# Mutating a nanobody against CysO-cysteine peptidase

The target was CysO-cysteine peptidase, modelled as the chain below, which may represent one domain of the protein.

Target sequence: MIIDRDIIEQMIAHAEQEAPIEACGYLAGIGGRVTRRYPLTNAEGREDHYTADPVEQFAVHKAVRQEGLEILAAYHSHPVTPARPSAEDIRLAHDPDLLYIIVSLAGEKKSVKGFYIREGEVSEEPLVVES

Starting nanobody (VHH): QVQLQESGGGLVQAGGSLRLSCAASGTTFDDDEIGWYRQAPGKEREFVATILLDTLTDYADSVKGRFTISRDNAKNTVYLQMNSLKPEDTAVYYCAVHGFLGLGSKYWGQGTQVTVSS

The predicted pose of the binder on its target:
Amino acid sequence: MIIDRDIIEQMIAHAEQEAPIEACGYLAGIGGRVTRRYPLTNAEGREDHYTADPVEQFAVHKAVRQEGLEILAAYHSHPVTPARPSAEDIRLAHDPDLLYIIVSLAGEKKSVKGFYIREGEVSEEPLVVES
Amino acid sequence: QVQLQESGGGLVQAGGSLRLSCAASGTTFDDDEIGWYRQAPGKEREFVATILLDTLTDYADSVKGRFTISRDNAKNTVYLQMNSLKPEDTAVYYCAVHGFLGLGSKYWGQGTQVTVSS
Repeated sequence: MIIDRDIIEQMIAHAEQEAPIEACGYLAGIGGRVTRRYPLTNAEGREDHYTADPVEQFAVHKAVRQEGLEILAAYHSHPVTPARPSAEDIRLAHDPDLLYIIVSLAGEKKSVKGFYIREGEVSEEPLVVES
Repeated sequence: QVQLQESGGGLVQAGGSLRLSCAASGTTFDDDEIGWYRQAPGKEREFVATILLDTLTDYADSVKGRFTISRDNAKNTVYLQMNSLKPEDTAVYYCAVHGFLGLGSKYWGQGTQVTVSS
């Protein structure tokens, strides 16, 4: 998956701004290249959970279609745990073609990692950052 | 847990009408975004229409003004009313539930064939 550097920085900034609440959003683009970020509101405002406002999600789906893009990834943050899918993340992941990106604020360096989750099996997908 | 069953497809002459149904079991539709998609032979699956709640709808440009999506909460069913059908509407039509951030089900039915003769 190819991602613009500005998108990486925006996800990190979003995670930092919302901490200790988990941040979330969609990433969109074409042909395995992410060029758009759609931040979403964590509707429950919980530190260990995230949920969507259905109306906000509907608006993102519509905007992505209007721009001729595809949703390529979803991201959420781990304010205090590593960039690895939790057991709940794995249980809830039902789209084998969606890249799940986790932004971790744990430790001194922030980390951003992508995963495919297929039938409960996690595989890390390298993120290729372009300027 | 969520199961979707499409029905109402068939053969129709150009200019005719069909109503597709998508019935869900294992959940209620109330907060779910439900969409219709179609796939013609040799083409990729494309968006047709979507509905959230009773009031938020969106349509592909190619079907605006001809197709209407609606829901009946008492029957836990979403409908696609297709009017002024054209041969280019020929496809297998699928309904799907949209989860948030890929969470929840990407459920597709087996599809229902719509064939529009010229």

The target site combined a helical stretch (P54, V55, Q57, F58, H61, K62, R65) with strand and loop residues, including Y26, Y50, L72, H94 and D95. Numbering runs sequentially along each chain rather than following an antibody scheme.

Initially, the nanobody's E33 (CDR1) and T50, L52 and L56 (CDR2) surrounded target F58. Its E33 and H98 met target H61, while D58 and framework F47 met target R65. Its CDR3 residues F100, L103 and K106 touched target T51, Y50 and D95, respectively.

All structures and changes in binding here were computed, not measured. Each candidate mutated the nanobody and was compared with the baseline, the best design up to that point.

## Candidate 1: L56V

L56V underperformed the baseline in silico. In CDR2, leucine had rested against target V55 and F58, whereas valine reached only F58. The shorter side chain probably covered less of this hydrophobic patch.

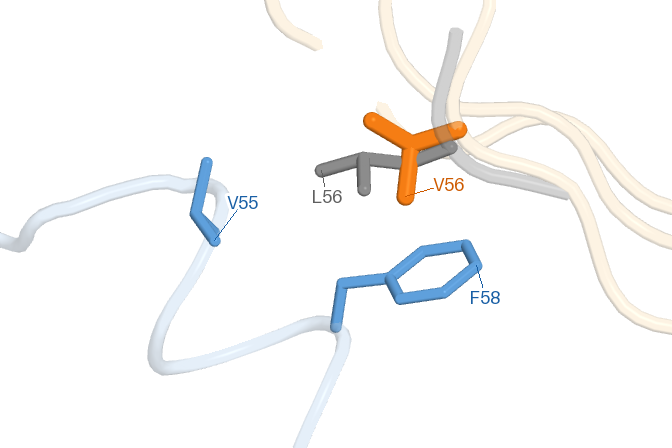
L56V beside target V55 and F58, with the old side chain gray, the new one orange and target residues blue. In every panel, a dashed line is a polar contact in that particular model; the discussion ignores those that don't recur across predictions.

## Candidate 2: D58T, F100Y and S105T

Together, D58T, F100Y and S105T underperformed by a wide margin in silico. The nanobody's D58 had formed a salt bridge with target R65, its F100 had touched target T51, and its S105 had grazed target H94. The variant could not be placed reliably. Losing the charge was a plausible cause, but the mutations' effects could not be separated.

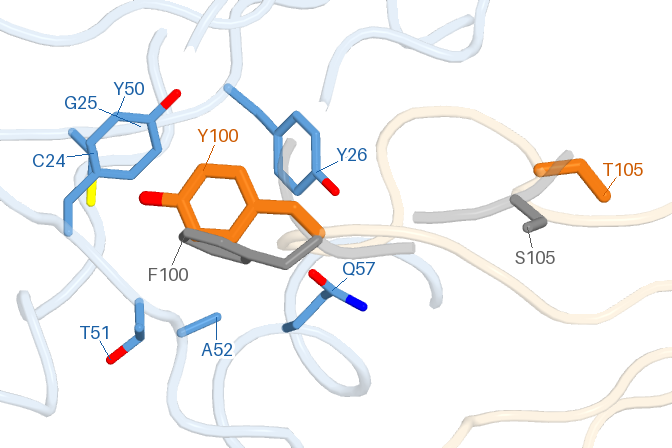
F100Y and S105T overlaid on the earlier pose, with target residues including Y26, Y50, T51 and Q57.

## Candidate 3: D58E

D58E also underperformed in silico. Glutamate kept the CDR2 contact with target K62 but lost the salt bridge to R65, while the nanobody's L103 picked up target D89. Since the charge was unchanged, the extra methylene probably put the carboxylate in a less useful place.

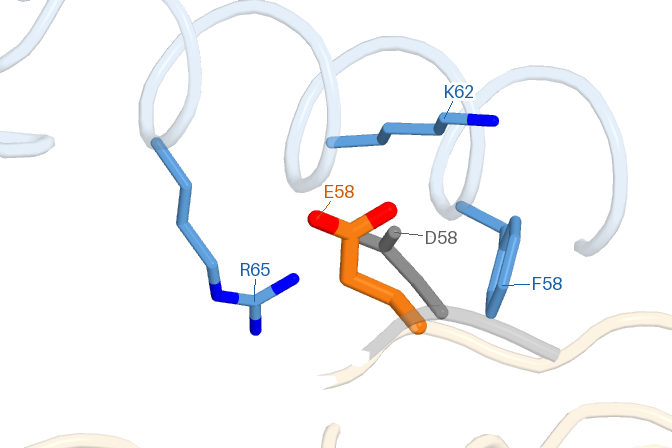
D58E with target F58, K62 and R65.

## Candidate 4: L52T

With L52T, the design underperformed in silico. Leucine had spanned target P54, V55 and F58; the smaller, more polar threonine retained only F58. The nanobody's E33 also lost its contact with that ring. New contacts from nanobody D58, including a salt bridge to target K62, apparently did not offset the reduced coverage.

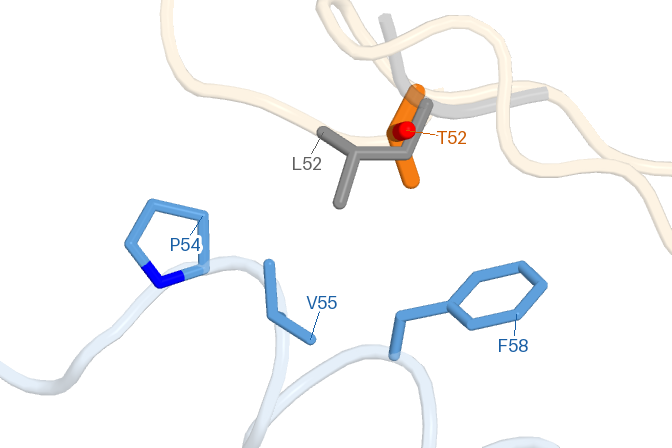
L52T with target P54, V55 and F58.

## Candidate 5: L52I, D58E and G102S

The combination of L52I, D58E and G102S underperformed in silico. Isoleucine held target P54 and F58 but missed V55, and glutamate again lost target R65. There were gains: nanobody E33 paired with R65, D31 reached target P54, and the new CDR3 serine settled against target L92. D58E had been unfavorable alone and may have contributed here.

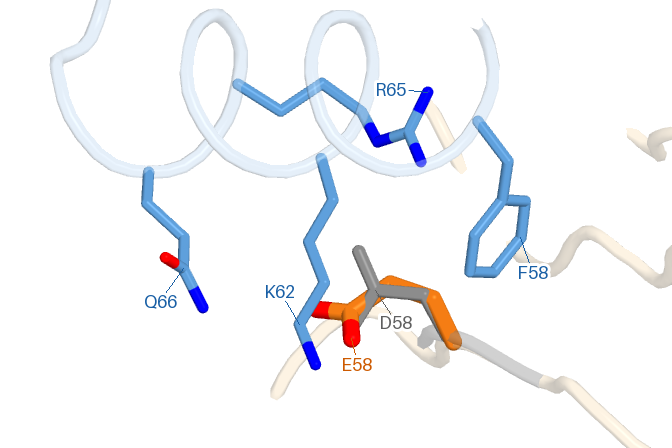
D58E with target F58, K62, R65 and Q66.

## Candidate 6: S105I

In silico, S105I underperformed the baseline. Serine had only brushed target H94, and isoleucine found no lasting partner. The nanobody's K106 gained H94 while its L103 lost target Y50, suggesting that the branched side chain disturbed CDR3 without burying itself usefully.

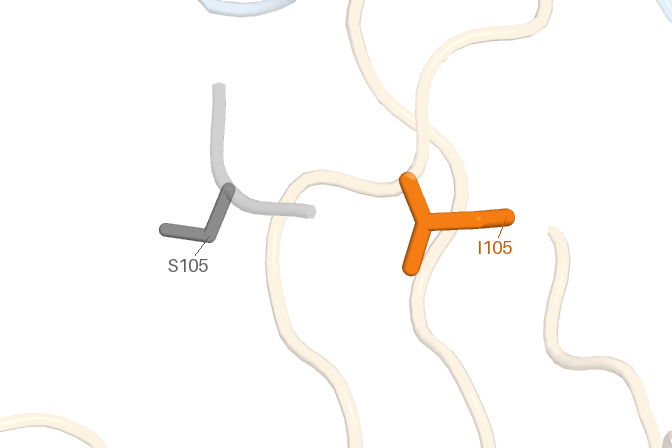
S105I with the old nanobody overlaid on the new pose and no target residue near enough to draw.

## Candidate 7: T57I

T57I performed on a par with the baseline in silico and was not kept. Both side chains merely skimmed target F58, so the added hydrophobicity probably had little to act on. Nanobody D58 gained a salt bridge to target K62, while nanobody L52 and F100 lost target V55 and T51, respectively.

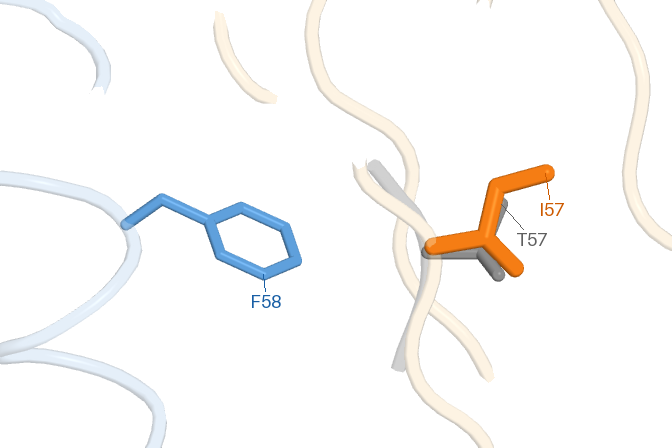
T57I beside target F58.

## Candidate 8: L52R, L103V and G104F

L52R, L103V and G104F together roughly matched the baseline in silico and were set aside. In a shifted pose, arginine lost target V55 but lay along P54, Q57 and F58 and hydrogen-bonded to Q57. Its long aliphatic stem may have stood in for leucine. In CDR3, valine gave up target Y50 and hardly reached D95, while phenylalanine, like the glycine before it, made no persistent contact.

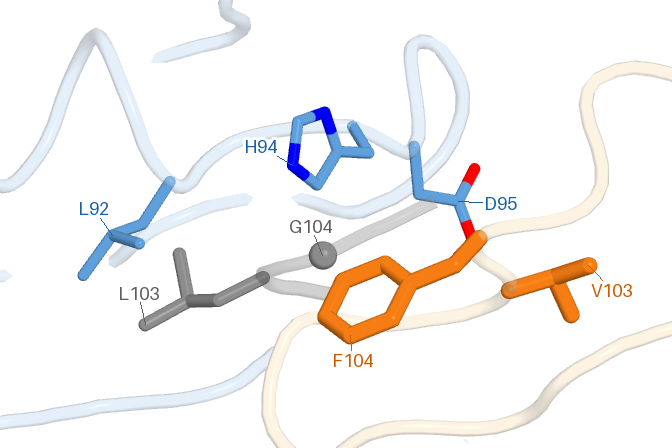
L103V and G104F near target L92, H94 and D95, with the old nanobody overlaid on the new pose.

## Candidate 9: E33D, T57G and S105P

The candidate carrying E33D, T57G and S105P underperformed severely in silico. No dependable binding pose emerged. The nanobody's E33 had touched target F58 and hydrogen-bonded to H61, whereas the other mutated residues had been peripheral. Aspartate may have been too short, though glycine and proline could also have altered the loop backbones.

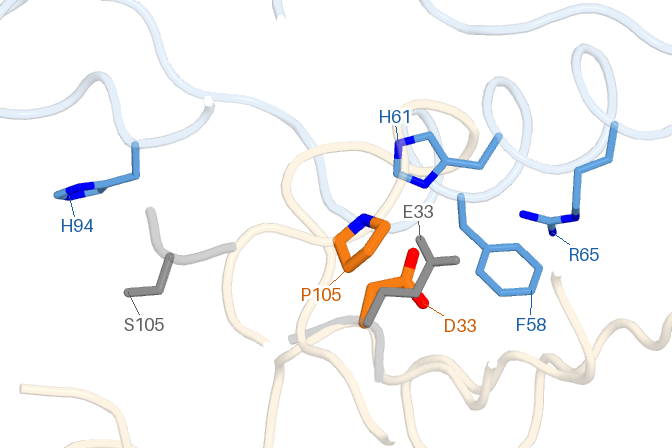
S105P and E33D overlaid on the earlier pose, with target F58, H61, R65 and H94.

## Candidate 10: L103Y

L103Y left performance in silico essentially unchanged. Tyrosine kept leucine's contact with target Y50 and extended to target D89, L92, A93 and Y100, but the nanobody's H98 lost target H61. The gain and loss may have cancelled, and the starting design remained the baseline.

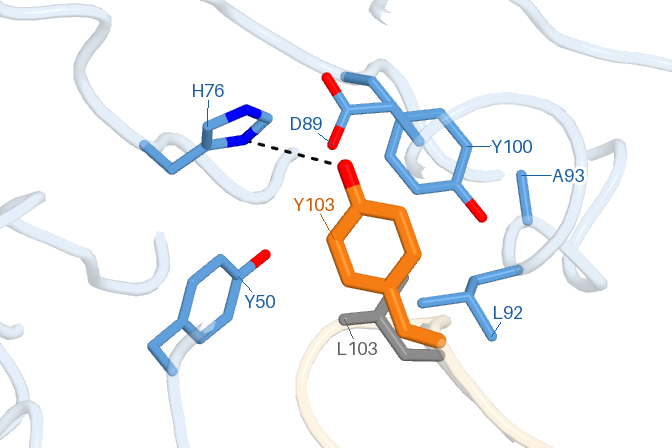
L103Y among target Y50, H76, D89, L92, A93 and Y100.

## Candidate 11: L101F, S105P and K106S

L101F, S105P and K106S together outperformed the baseline in silico. Leucine had scarcely reached target Y50, but phenylalanine nestled among target C24, Y26, L40, Y50 and A74, a largely nonpolar cluster suited to an aromatic ring. Neither proline nor the new serine held a target contact, so lysine's contact with D95 disappeared.

Meanwhile, nanobody L103 moved from target Y50 to I71 and L72, and its backbone hydrogen-bonded to target D95. The ring's burial was an appealing explanation, but the other mutations could have helped reshape CDR3. All three were carried into the new baseline.

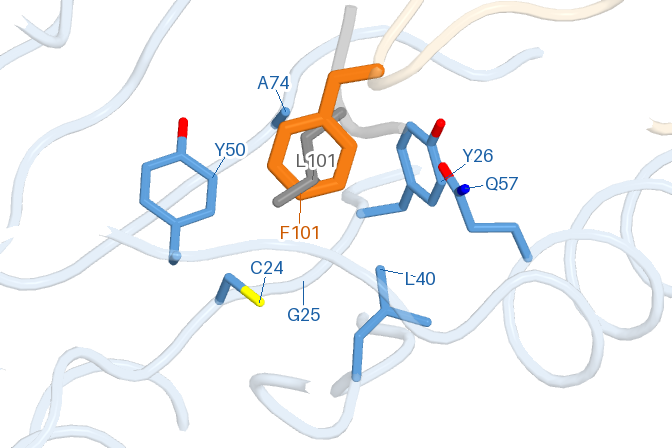
L101F among target C24, G25, Y26, L40, Y50, Q57 and A74.

## Candidate 12: D58E

On this baseline, D58E underperformed sharply in silico. Aspartate had still been touching target K62 and pairing with R65, and with glutamate the complex had no reliable pose. This reinforced the inference that side-chain length mattered here as well as charge.

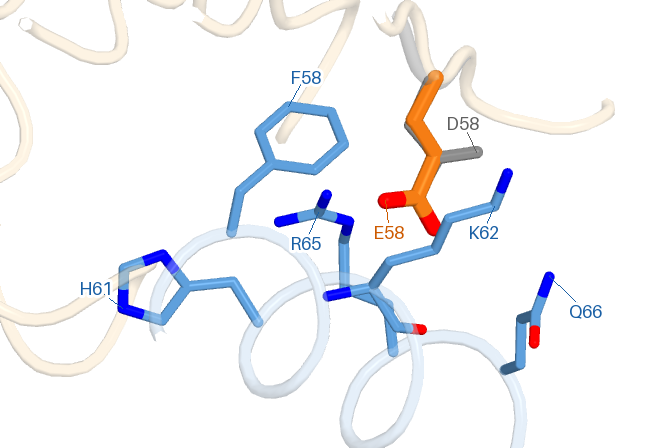
D58E overlaid on the earlier pose, with target F58, H61, K62, R65 and Q66.

## Candidate 13: E33L, L53G and H98W

E33L, L53G and H98W underperformed heavily in silico as a set. Leucine touched target Q57 and F58 but could not supply glutamate's hydrogen bond to H61. Tryptophan only grazed H61, and glycine dropped a marginal contact with target V55. The pose shifted, and nanobody F101 lost target Y26 and L40. A weakened hold on H61 may have mattered, but no single mutation could be blamed.

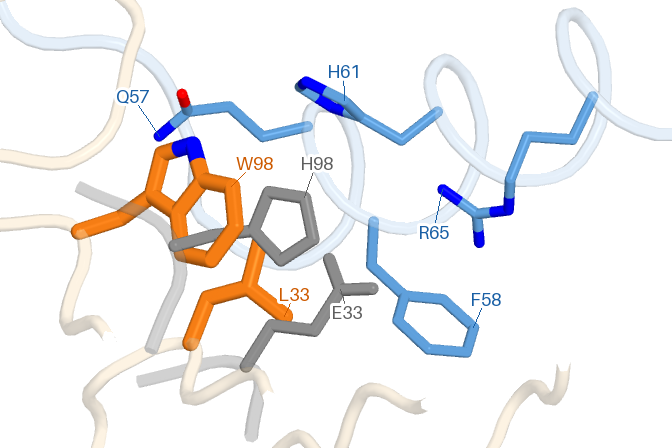
E33L and H98W with target Q57, F58, H61 and R65.

## Candidate 14: I51D

A large underperformance in silico followed I51D. The variant had no trustworthy pose, although isoleucine had made only glancing contact with target F58, too little to explain the result. This residue usually faces a nanobody's core, so a buried charge may have disrupted the support for CDR2.

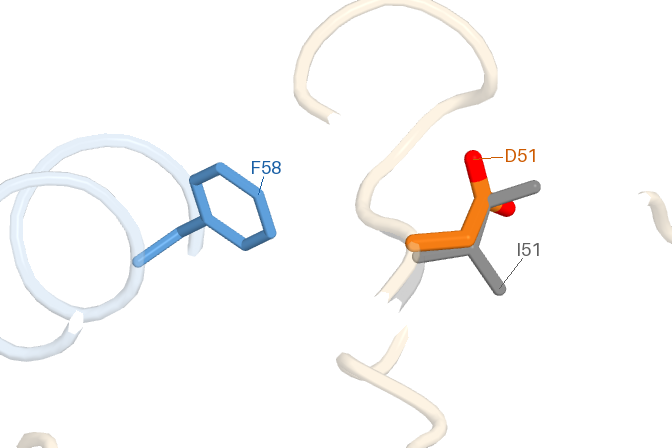
I51D overlaid on the earlier pose, near target F58.

## Candidate 15: H98F

H98F outperformed the baseline in silico and replaced it. Like histidine, phenylalanine lay against target H61. The nanobody's F100 gained target H94, while its F101 gave up target C24 and A74. A less polar ring of similar size may have sat better against H61 or adjusted CDR3 favorably.

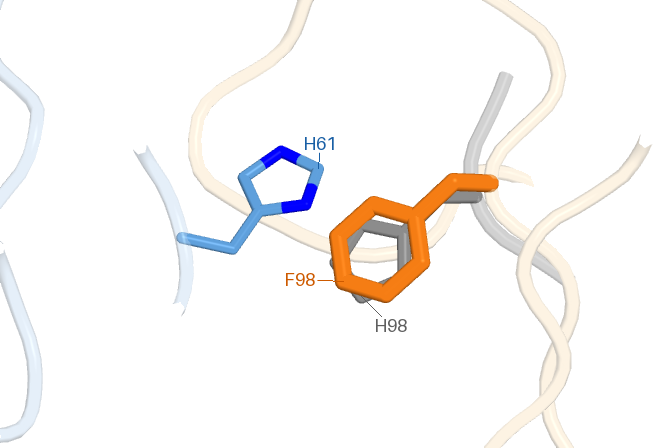
H98F beside target H61.

## Candidate 16: L56N, D58N and L103S

Combining L56N, D58N and L103S gave a design that greatly underperformed in silico. It could not be positioned with confidence. The nanobody had lost the leucine covering target V55 and F58, the charge facing R65, and the leucine resting on target I71, L72, D97 and L98. Any of these losses could have contributed.

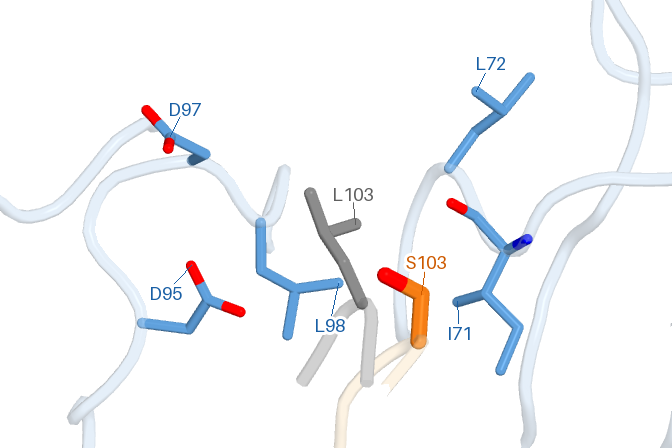
L103S overlaid on the earlier pose, with target I71, L72, D95, D97 and L98.

## Candidate 17: L103D

L103D alone underperformed markedly in silico. Aspartate kept target I71 and the backbone hydrogen bond to D95, but lost target L72, D97 and L98. It also placed a negative charge near that of D95. Repulsion and lost hydrophobic packing probably both counted against it.

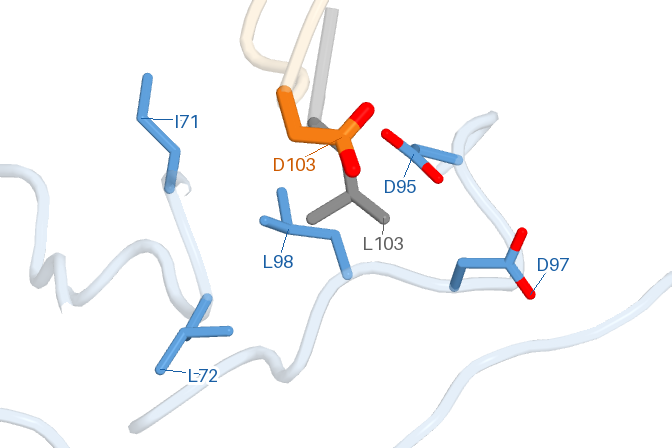
L103D with target I71, L72, D95, D97 and L98.

## Candidate 18: F98Q

F98Q fell far short of the baseline, underperforming in silico. Glutamine only brushed target Q57 and H61, where the ring had lain against H61. Nanobody F100 traded target H94 for P54, and F101 gained target C24 and a backbone hydrogen bond to Q57. These gains apparently could not replace a flat ring at this position.

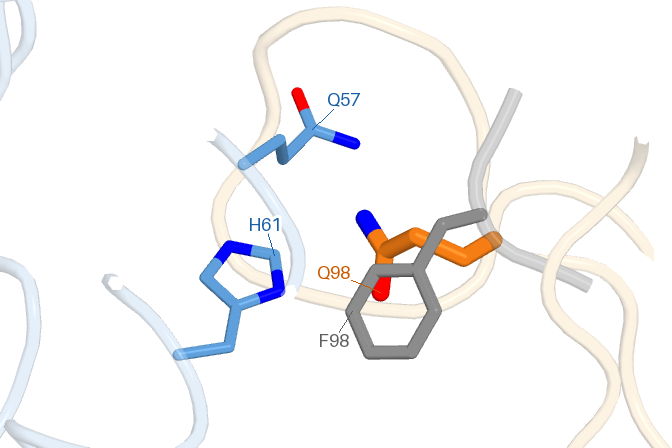
F98Q with target Q57 and H61.

## The resulting design

Candidate 15 was the best overall, carrying H98F, L101F, S105P and K106S, all in CDR3. It far outperformed the starting nanobody in silico, with a confidently predicted interface.

Final sequence: QVQLQESGGGLVQAGGSLRLSCAASGTTFDDDEIGWYRQAPGKEREFVATILLDTLTDYADSVKGRFTISRDNAKNTVYLQMNSLKPEDTAVYYCAVFGFFGLGPSYWGQGTQVTVSS

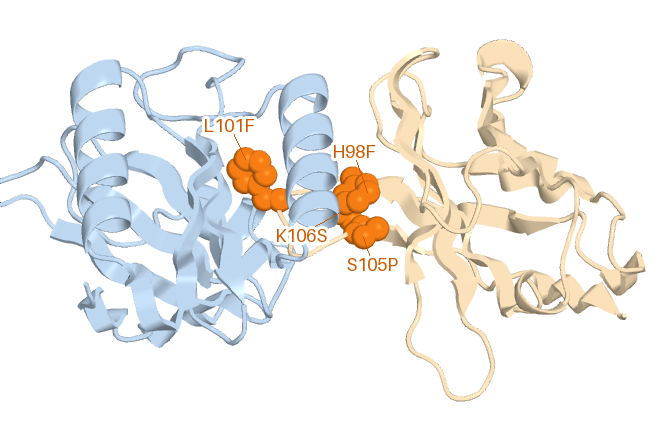
The final complex, with the target pale blue, the nanobody pale orange and side chains that differ from the start as orange spheres.

## What this target wants from a binder

Along the target helix, the predictions favored keeping the nanobody's L52 and L56 over target V55 and F58, with T50 alongside. They favored aspartate at nanobody position 58, which shared target R65 with framework F47. The nanobody's E33 supplied a hydrogen bond to target H61, although it was never mutated alone.

In CDR3, the predictions favored phenylalanine at 98 against target H61, and the best design placed F100 against target H94. Its F101, introduced with P105 and S106, occupied the cluster of target Y26, L40, Y50 and A52. Leucine at nanobody position 103 suited target I71, L72 and L98 while its backbone bonded to D95.

The predictions argued against valine at nanobody position 56, threonine at 52, glutamate at 58, glutamine at 98, isoleucine at 105 and aspartate at 51 or 103. Overall, they favored well-fitted nonpolar side chains on the hydrophobic patches and a precisely placed negative charge facing target R65.